# Design review: a nanobody against an archaeal BRCT domain

The target is a BRCT domain-containing protein from a Candidatus Lokiarchaeota archaeon, and the sequence shown may be just one domain of it. The binder is a 121-residue nanobody.

Target sequence: MIADLSLIKFYFSNDLKKIDRDEAKKRVLKNGGLIREEISNDLWYFVTSNPNASSEKFKKARKLGVTFIDELDFLKMIE

Starting design: EVQLVESGGGLVQPGGSLRLSCAASGFTFSTYPMAWYRQAPGKGRELVAGIGTGGNTDYADSVKGRFTISRDNAKNTLYLQMNSLRPEDTAVYYCAALPPGISGGGEPLHWGQGTLVTVSS

Predicted starting complex, target first:
């Protein structure tokens, strides 16, 4: 079942290797979800090819309790 | 086997309150973002409230200020406190476990069976 994503905010990393970033955003919007272009308090999912990265952006997201999701898990969520 | 079992639904008058519970088993509860969805008769299923693994919460505009989502990771239980209930809140309410991240296998959403909430005079 395709999930209703209407309250769920996604951030897409620049490091994606399997899905085009613009296509990923389109799929989120199609399911009613929201896109964030920066790491924010209301962010739910940080979509990345490297969920174990340690850059400042990743550290900020961890402090805020954001769920890191790889590209395959993201695709399964929206299928 | 993942299981989500909702309870606490019932018939309540407008302005009343109900507290829904969702007992979870078969997975590491604390690593899953969780949500409540609802489906009114003849309508699609809509996301009502969500809570992340870090405790961040989000609400549909229609319930903001009236409903409170919470979780107790020690008891593997998700809650929805519903106050100031209105007839338009009448629906079957579903507990959902969202993908937990870093699963590596494309884990699907998991759903409970639903609990009926009827708000009527």
């Amino acid at each position: 079942m395709i999930a209703d994503l209407s309250l769920i905010k996604f951030y897409f990393s620049n490091d994606l290797k399997k899905i085009d970033r613009d296509e990923a955003k389109k799929r989120v919007l199609k399911n009613g979800g929201l896109i964030r272009e920066e790491i924010s308090n209301d962010l739910w999912y940080f979509v990345t090819s490297n969920p174990n990265a340690s850059s400042e952006k990743f550290k900020k997201a961890r402090k805020l309790g954001v769920t890191f999701i790889d590209e395959l898990d993201f695709l399964k969520m929206i299928e | 086997e993942v299981q989500l079992v909702e309870s606490g639904g019932g018939l309540v008058q407008p302005g009343g309150s109900l507290r829904l519970s969702c007992a979870a088993s078969g997975f590491t509860f604390s690593t899953y973002p969780m949500a409540w969805y609802r489906q009114a008769p003849g309508k699609g299923r809509e996301l009502v409230a969500g809570i992340g693994t870090g405790g961040n919460t989000d609400y549909a505009d229609s319930v903001k200020g009236r409903f409170t989502i919470s979780r107790d990771n020690a008891k593997n239980t998700l809650y929805l406190q519903m106050n100031s209930l209105r007839p338009e809140d009448t629906a079957v309410y579903y507990c959902a476990a969202l993908p937990p991240g870093i699963s590596g296998g494309g884990e699907p959403l998991h759903w409970g069976q639903g609990t009926l909430v009827t708000v009527s005079s």

All structures and changes in binding described here are computed predictions, not measurements. Residues are numbered sequentially along each chain, not by an antibody scheme.

In the starting design, framework residues Y37 and L47 meet the target's N-terminal loop at D4, L7 and I8. The binder's P33 and L98 rest against target W44, while D58 in CDR2 hydrogen-bonds to that tryptophan and forms a salt bridge with target K9. In CDR3, P99 and I102 make backbone hydrogen bonds to target Y45 and F68 respectively, S103 through G106 bond to target D73, and P99 and L109 lie against target M77.

Each candidate is built on the current lead, initially this design, and compared with it.

## CDR2 and CDR3 around target W44 and G65

Candidate 1, G52L, is predicted to destabilize the complex. Binder G52 only grazes target W44. Leucine offers more nonpolar surface, but the variant cannot be placed reliably on the target, so contacts do not explain the loss.

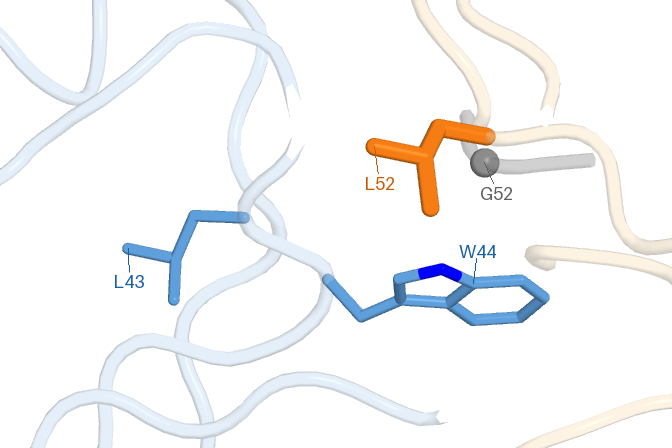
G52L beside target L43 and W44, with the old side chain in gray, the new one in orange and target residues in blue. Throughout, dashed lines are the polar contacts of just the one model drawn; the description keeps to bonds found in a majority of the models.

Candidate 2 carries L98I/E107D, and the prediction is a less stable complex. Binder L98 lies against target I8 and W44, while E107 sits at the fringe of target D73 and K76. Both edits keep the chemical class and alter shape or reach. With no dependable model of the variant, neither can be singled out.

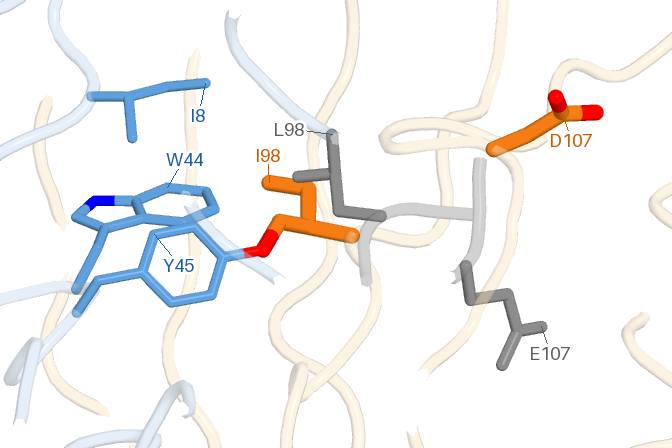
L98I/E107D, with target I8, W44 and Y45.

With G54I, candidate 3 is expected to destabilize the complex. The glycine makes only glancing contact with target G65. A bulky, β-branched residue may suit this part of CDR2 poorly, though its placement is too uncertain to tell. The starting design remains the current lead.

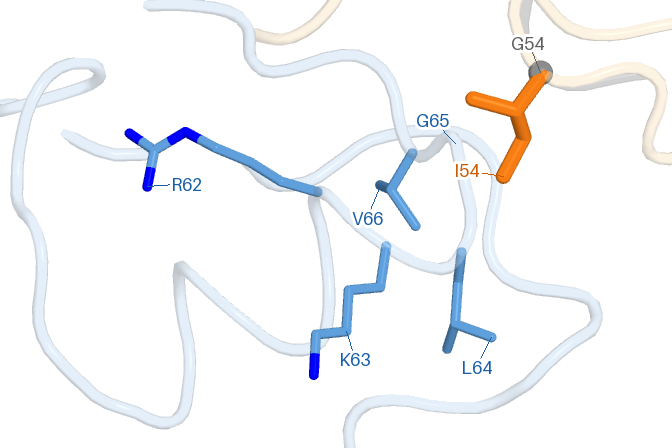
G54I laid onto the earlier design's pose, near target R62 through V66.

## The target's N-terminal region, W44 and M77

Candidate 4, L109F, is predicted to stabilize the complex greatly. Leucine contacts target M77, whereas phenylalanine reaches both M77 and A3, suggesting that the larger ring spans the space between the target's helix and its N-terminal loop. Elsewhere, binder D58 gains contact with target L7 and binder G101 gains a backbone bond with target D70, while binder I102 leaves target P51. This becomes the current lead.

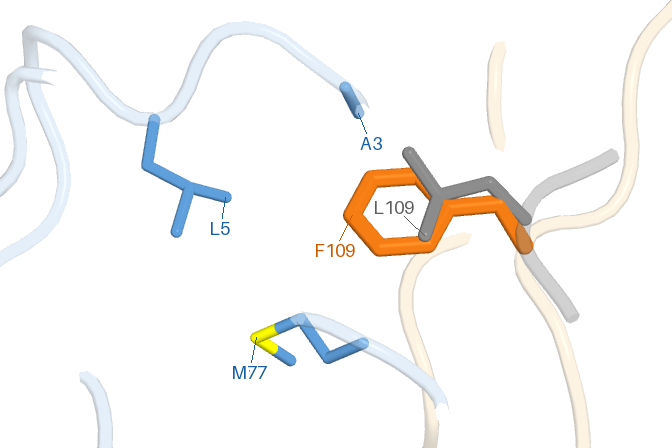
L109F among target A3, L5 and M77.

For candidate 5, D58W, the model predicts a severely destabilized complex. The aspartate pairs with target K9, hydrogen-bonds to W44 and touches L7. The variant has no trustworthy bound structure, but tryptophan cannot form that salt bridge and needs much more room, either of which could account for the loss.

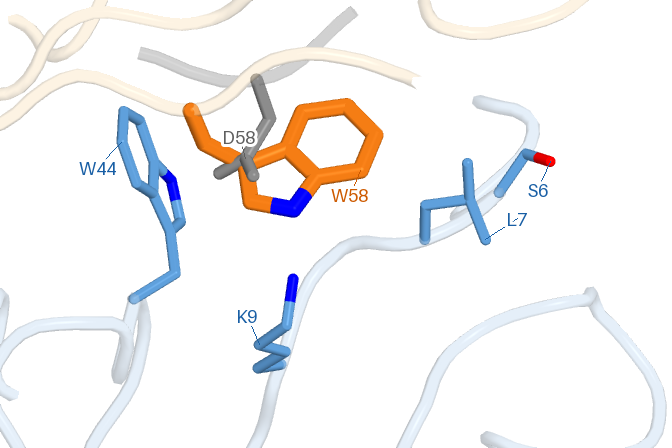
D58W, with target S6, L7, K9 and W44.

Candidate 6 applies G52L to the design carrying F109, and it is predicted to stabilize the complex. Leucine settles against target W44, which glycine hardly reaches, and binder N56 gains a hydrogen bond to the backbone of target N41. Binder P33 loses target T67, and binder G101 loses its bond to target D70. G52L is carried forward. Only L109F separates this candidate from candidate 1, so the leucine may help only when the interface is well anchored elsewhere.

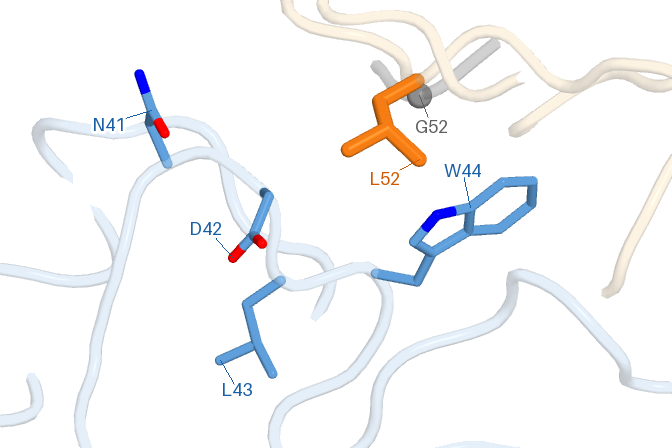
G52L beside target N41, D42, L43 and W44.

G50F/P99F, candidate 7, is predicted to destabilize the complex sharply. Binder G50 lies just within reach of target W44, and P99 contacts target M77 while its backbone bonds to Y45. The new rings cannot be located with confidence. Crowding near the tryptophan and loss of proline's restraint on CDR3 are both plausible causes.

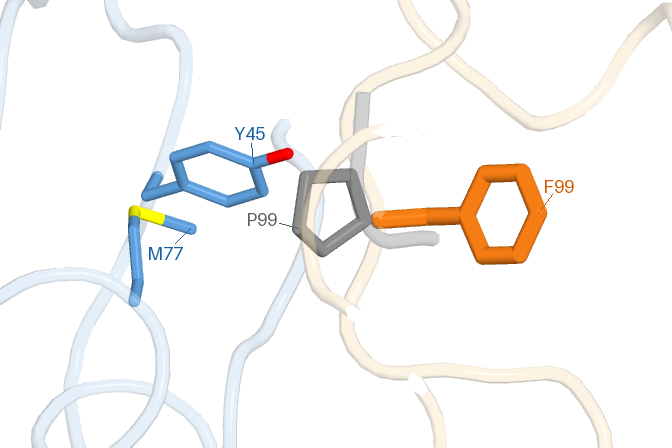
The P99F edit, with target Y45 and M77.

## CDR3 along the D73 helix, and the K9 salt bridge

Candidate 8 combines I102N/G105V and is predicted to stabilize the complex. In the current lead, I102 lies against target P51 and F68 and shares a backbone bond with F68. N102 instead bonds through its backbone to target D73, and binder G101 regains its bond with target D70. V105 only brushes target L72 and D73, little more than glycine does. The gain may come from a reseated loop, though the edits are not tested separately. Both are kept.

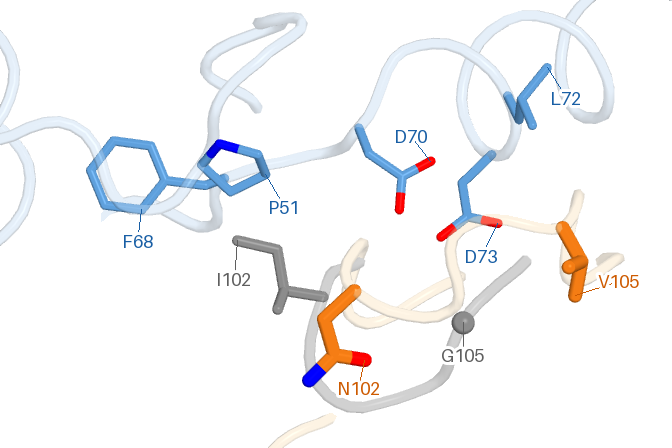
I102N/G105V, with target P51, F68, D70, L72 and D73.

Candidate 9, the reversal F109L, brings a large predicted destabilization. It removes the ring that touches target A3 and M77, and the model no longer settles on a binding arrangement. This agrees with candidate 4 and suggests that the intervening edits do not make the phenylalanine dispensable.

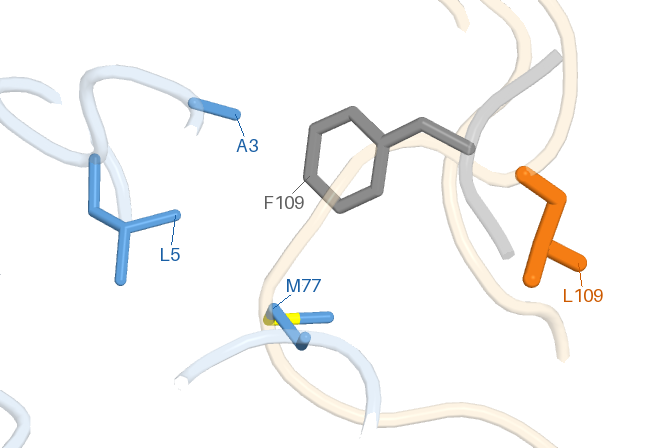
F109L laid onto the earlier design's pose, with target A3, L5 and M77.

In candidate 10, D58Q/G106L is expected to destabilize the complex strongly. Q58 hydrogen-bonds to target K9, W44 and the backbone of D42, but a neutral amide cannot keep the salt bridge. L106 leans on target D73 and K76 in place of glycine's backbone bond to D73. The binder's framework also loses contacts with target D4 and I8. Either edit could be responsible, and the new contacts apparently do not repay those lost.

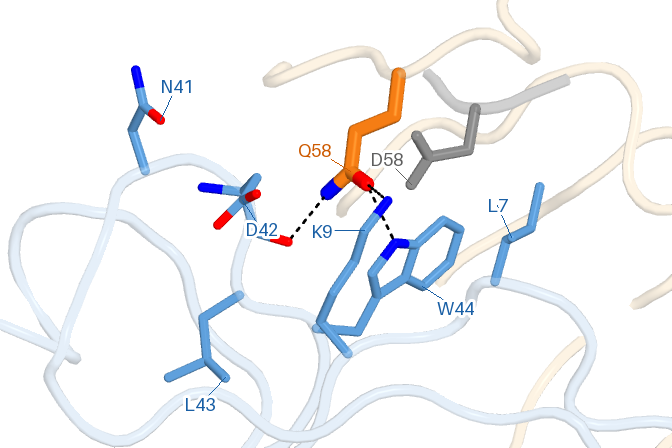
The D58Q edit, with target L7, K9 and N41 through W44.

Candidate 11, G101I/E107W, is predicted to leave the complex far less stable. I101 meets target P51 and F68, and W107 reaches target A3, L5, I8, Y45 and M77. In exchange, these positions give up their backbone bonds to target D70 and D73. Binder S103 also loses a bond to target D73, and P99 leaves target M77. Added hydrophobic contact seems a poor trade for this polar network.

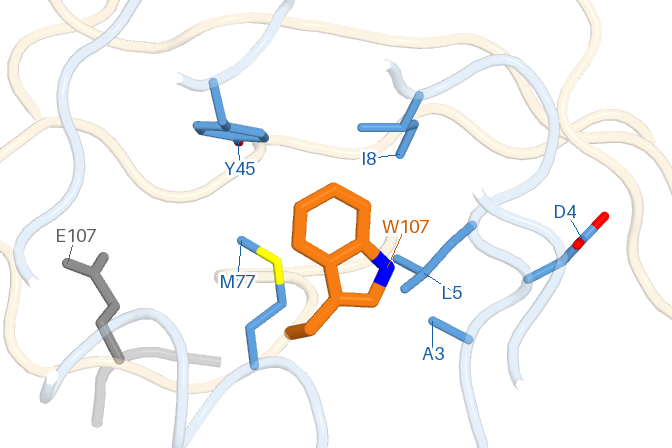
The E107W edit, with the old binder laid onto the new pose, near target A3, L5, I8, Y45 and M77.

E107L, candidate 12, is predicted to destabilize the complex. Glutamate and leucine make the same backbone hydrogen bond to target D73, so the contacts offer no explanation. Removing a negative charge near an aspartate might look helpful, but the prediction favors keeping E107.

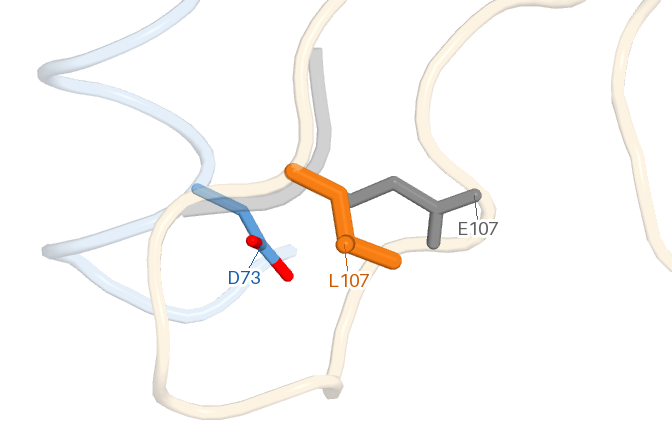
E107L beside target D73.

Candidate 13 makes the single edit G106N, and the computed result is a major destabilization. Asparagine touches target K76 but forfeits the backbone bond to target D73. Despite some new contacts elsewhere, binder L47 loses its hold on target D4 and I8. The same losses accompany leucine in candidate 10, which suggests that glycine permits a loop shape on which the seating of the framework also depends.

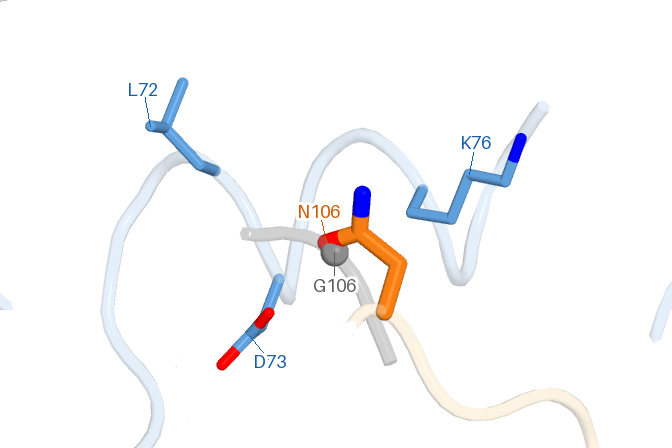
G106N, with target L72, D73 and K76.

D58R/L98K, candidate 14, is predicted to destabilize the complex heavily. No reliable structure emerges, so any reason is inferred from the old contacts. Arginine puts a positive charge where aspartate pairs with target K9, and lysine puts another where leucine covers target W44. Their separate costs are unknown.

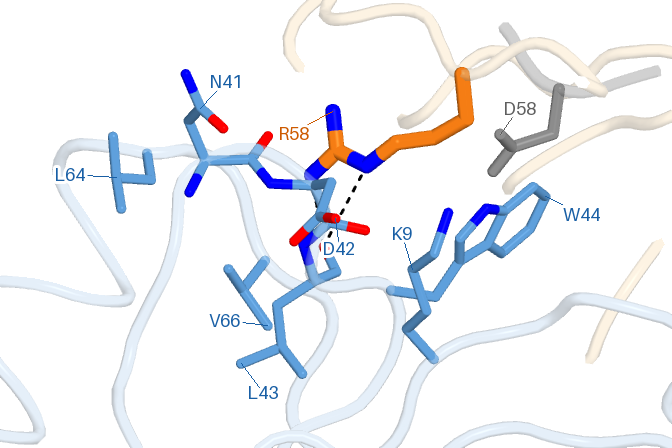
The D58R edit, with target K9, N41 through W44, L64 and V66.

Candidate 15 carries N102F/V105S, for which the model predicts a much less stable complex. F102 spreads over target P51, F68, I69 and D70 but lacks the backbone bond to D73, while S105 stays peripheral. Binder G101 loses its bond to target D70, and P108 parts from target K76. As in candidate 11, nonpolar contact appears to displace more valuable backbone bonds, although the serine may contribute. Candidate 8 remains the current lead.

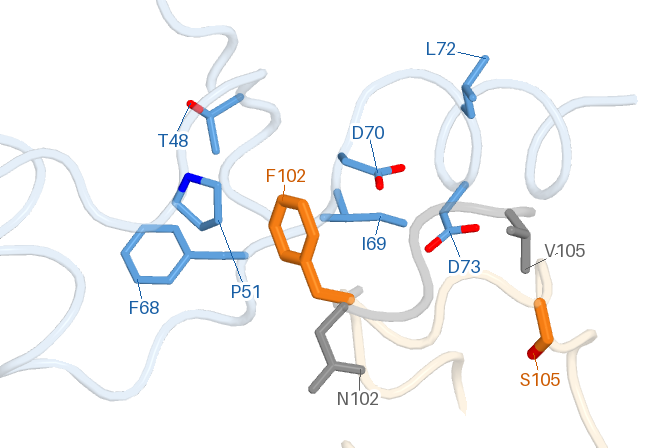
N102F/V105S, with target P51, F68, I69, D70, L72 and D73.

## The target loops at N41, G65 and D70

Candidate 16, G54N/P100R, is predicted to stabilize the complex. G54 has no persistent target contact in the current lead, whereas N54 hydrogen-bonds to the backbones of target N41 and L64 and rests against G65. R100, like the proline, only skims target T67 and F68. Binder P33 and L98 gain contact with target Y45, binder N56 trades its bond to target N41 for contact with D42, and binder P108 loses target K76. An amide suits exposed backbone in a way the isoleucine of candidate 3 cannot, but no variant separates its effect from that of P100R. Both edits enter the current lead.

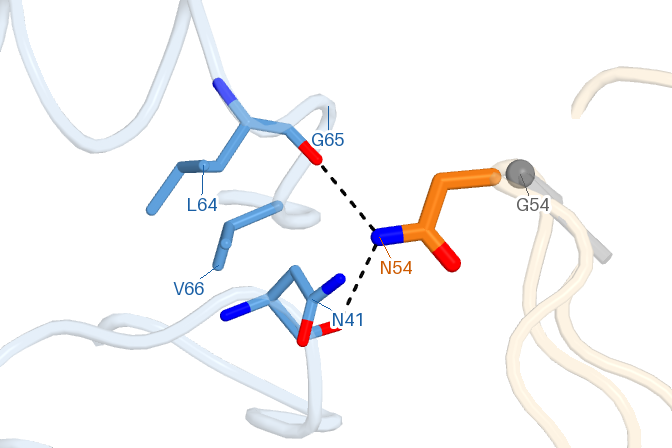
The G54N edit, with target N41, L64, G65 and V66.

With G101S, candidate 17 is predicted to destabilize the complex. The backbone bond at this position shifts from target D70 to F68, the serine touches target I69, and neighboring binder N102 loses its bond to target D73. Since the isoleucine in candidate 11 also lacks the D70 bond, even a small side chain here may shift the loop.

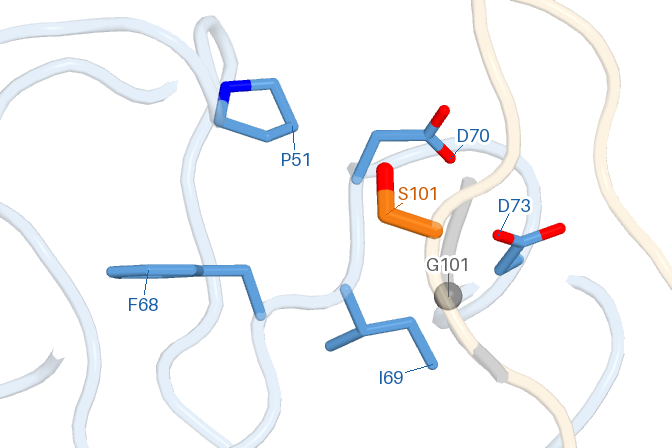
G101S, with target P51, F68, I69, D70 and D73.

## The interface as a whole

The best design in the series is candidate 16, which differs from the start by G52L/G54N/P100R/I102N/G105V/L109F. It is predicted to form a far more stable complex than the starting design, and its interface is modelled with confidence.

Final design: EVQLVESGGGLVQPGGSLRLSCAASGFTFSTYPMAWYRQAPGKGRELVAGILTNGNTDYADSVKGRFTISRDNAKNTLYLQMNSLRPEDTAVYYCAALPRGNSGVGEPFHWGQGTLVTVSS

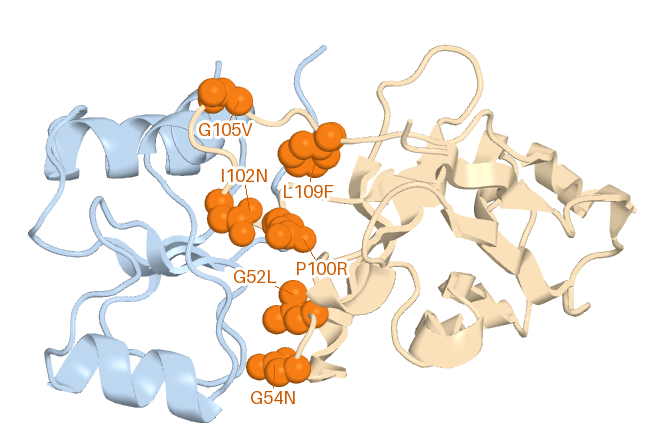
The whole final complex, with the target in pale blue, the binder in pale orange and the side chains that differ from the start as orange spheres.

The predictions favor a binder with an aromatic ring at 109, where phenylalanine spans target A3 and M77, and an acidic side chain at 58, where aspartate meets target K9 and W44. They favor leucines at 98 and 52 against target W44, the latter only with F109 present. Framework Y37 and L47 hold the target's N-terminal loop, and P99 links target Y45 and M77. At binder position 54, asparagine bonded to the target's backbone is preferred, at least alongside R100.

Around target D70 and D73, the predictions favor a CDR3 that binds mainly through its backbone, with glycines at 101 and 106, serine at 103, and asparagine at 102 as tested with V105. They argue against removing or reversing the charge at 58, returning to leucine at 109, and replacing E107 with a hydrophobic residue. Bulky CDR3 side chains that gain surface contact at the expense of hydrogen bonds to those target aspartates are likewise best avoided.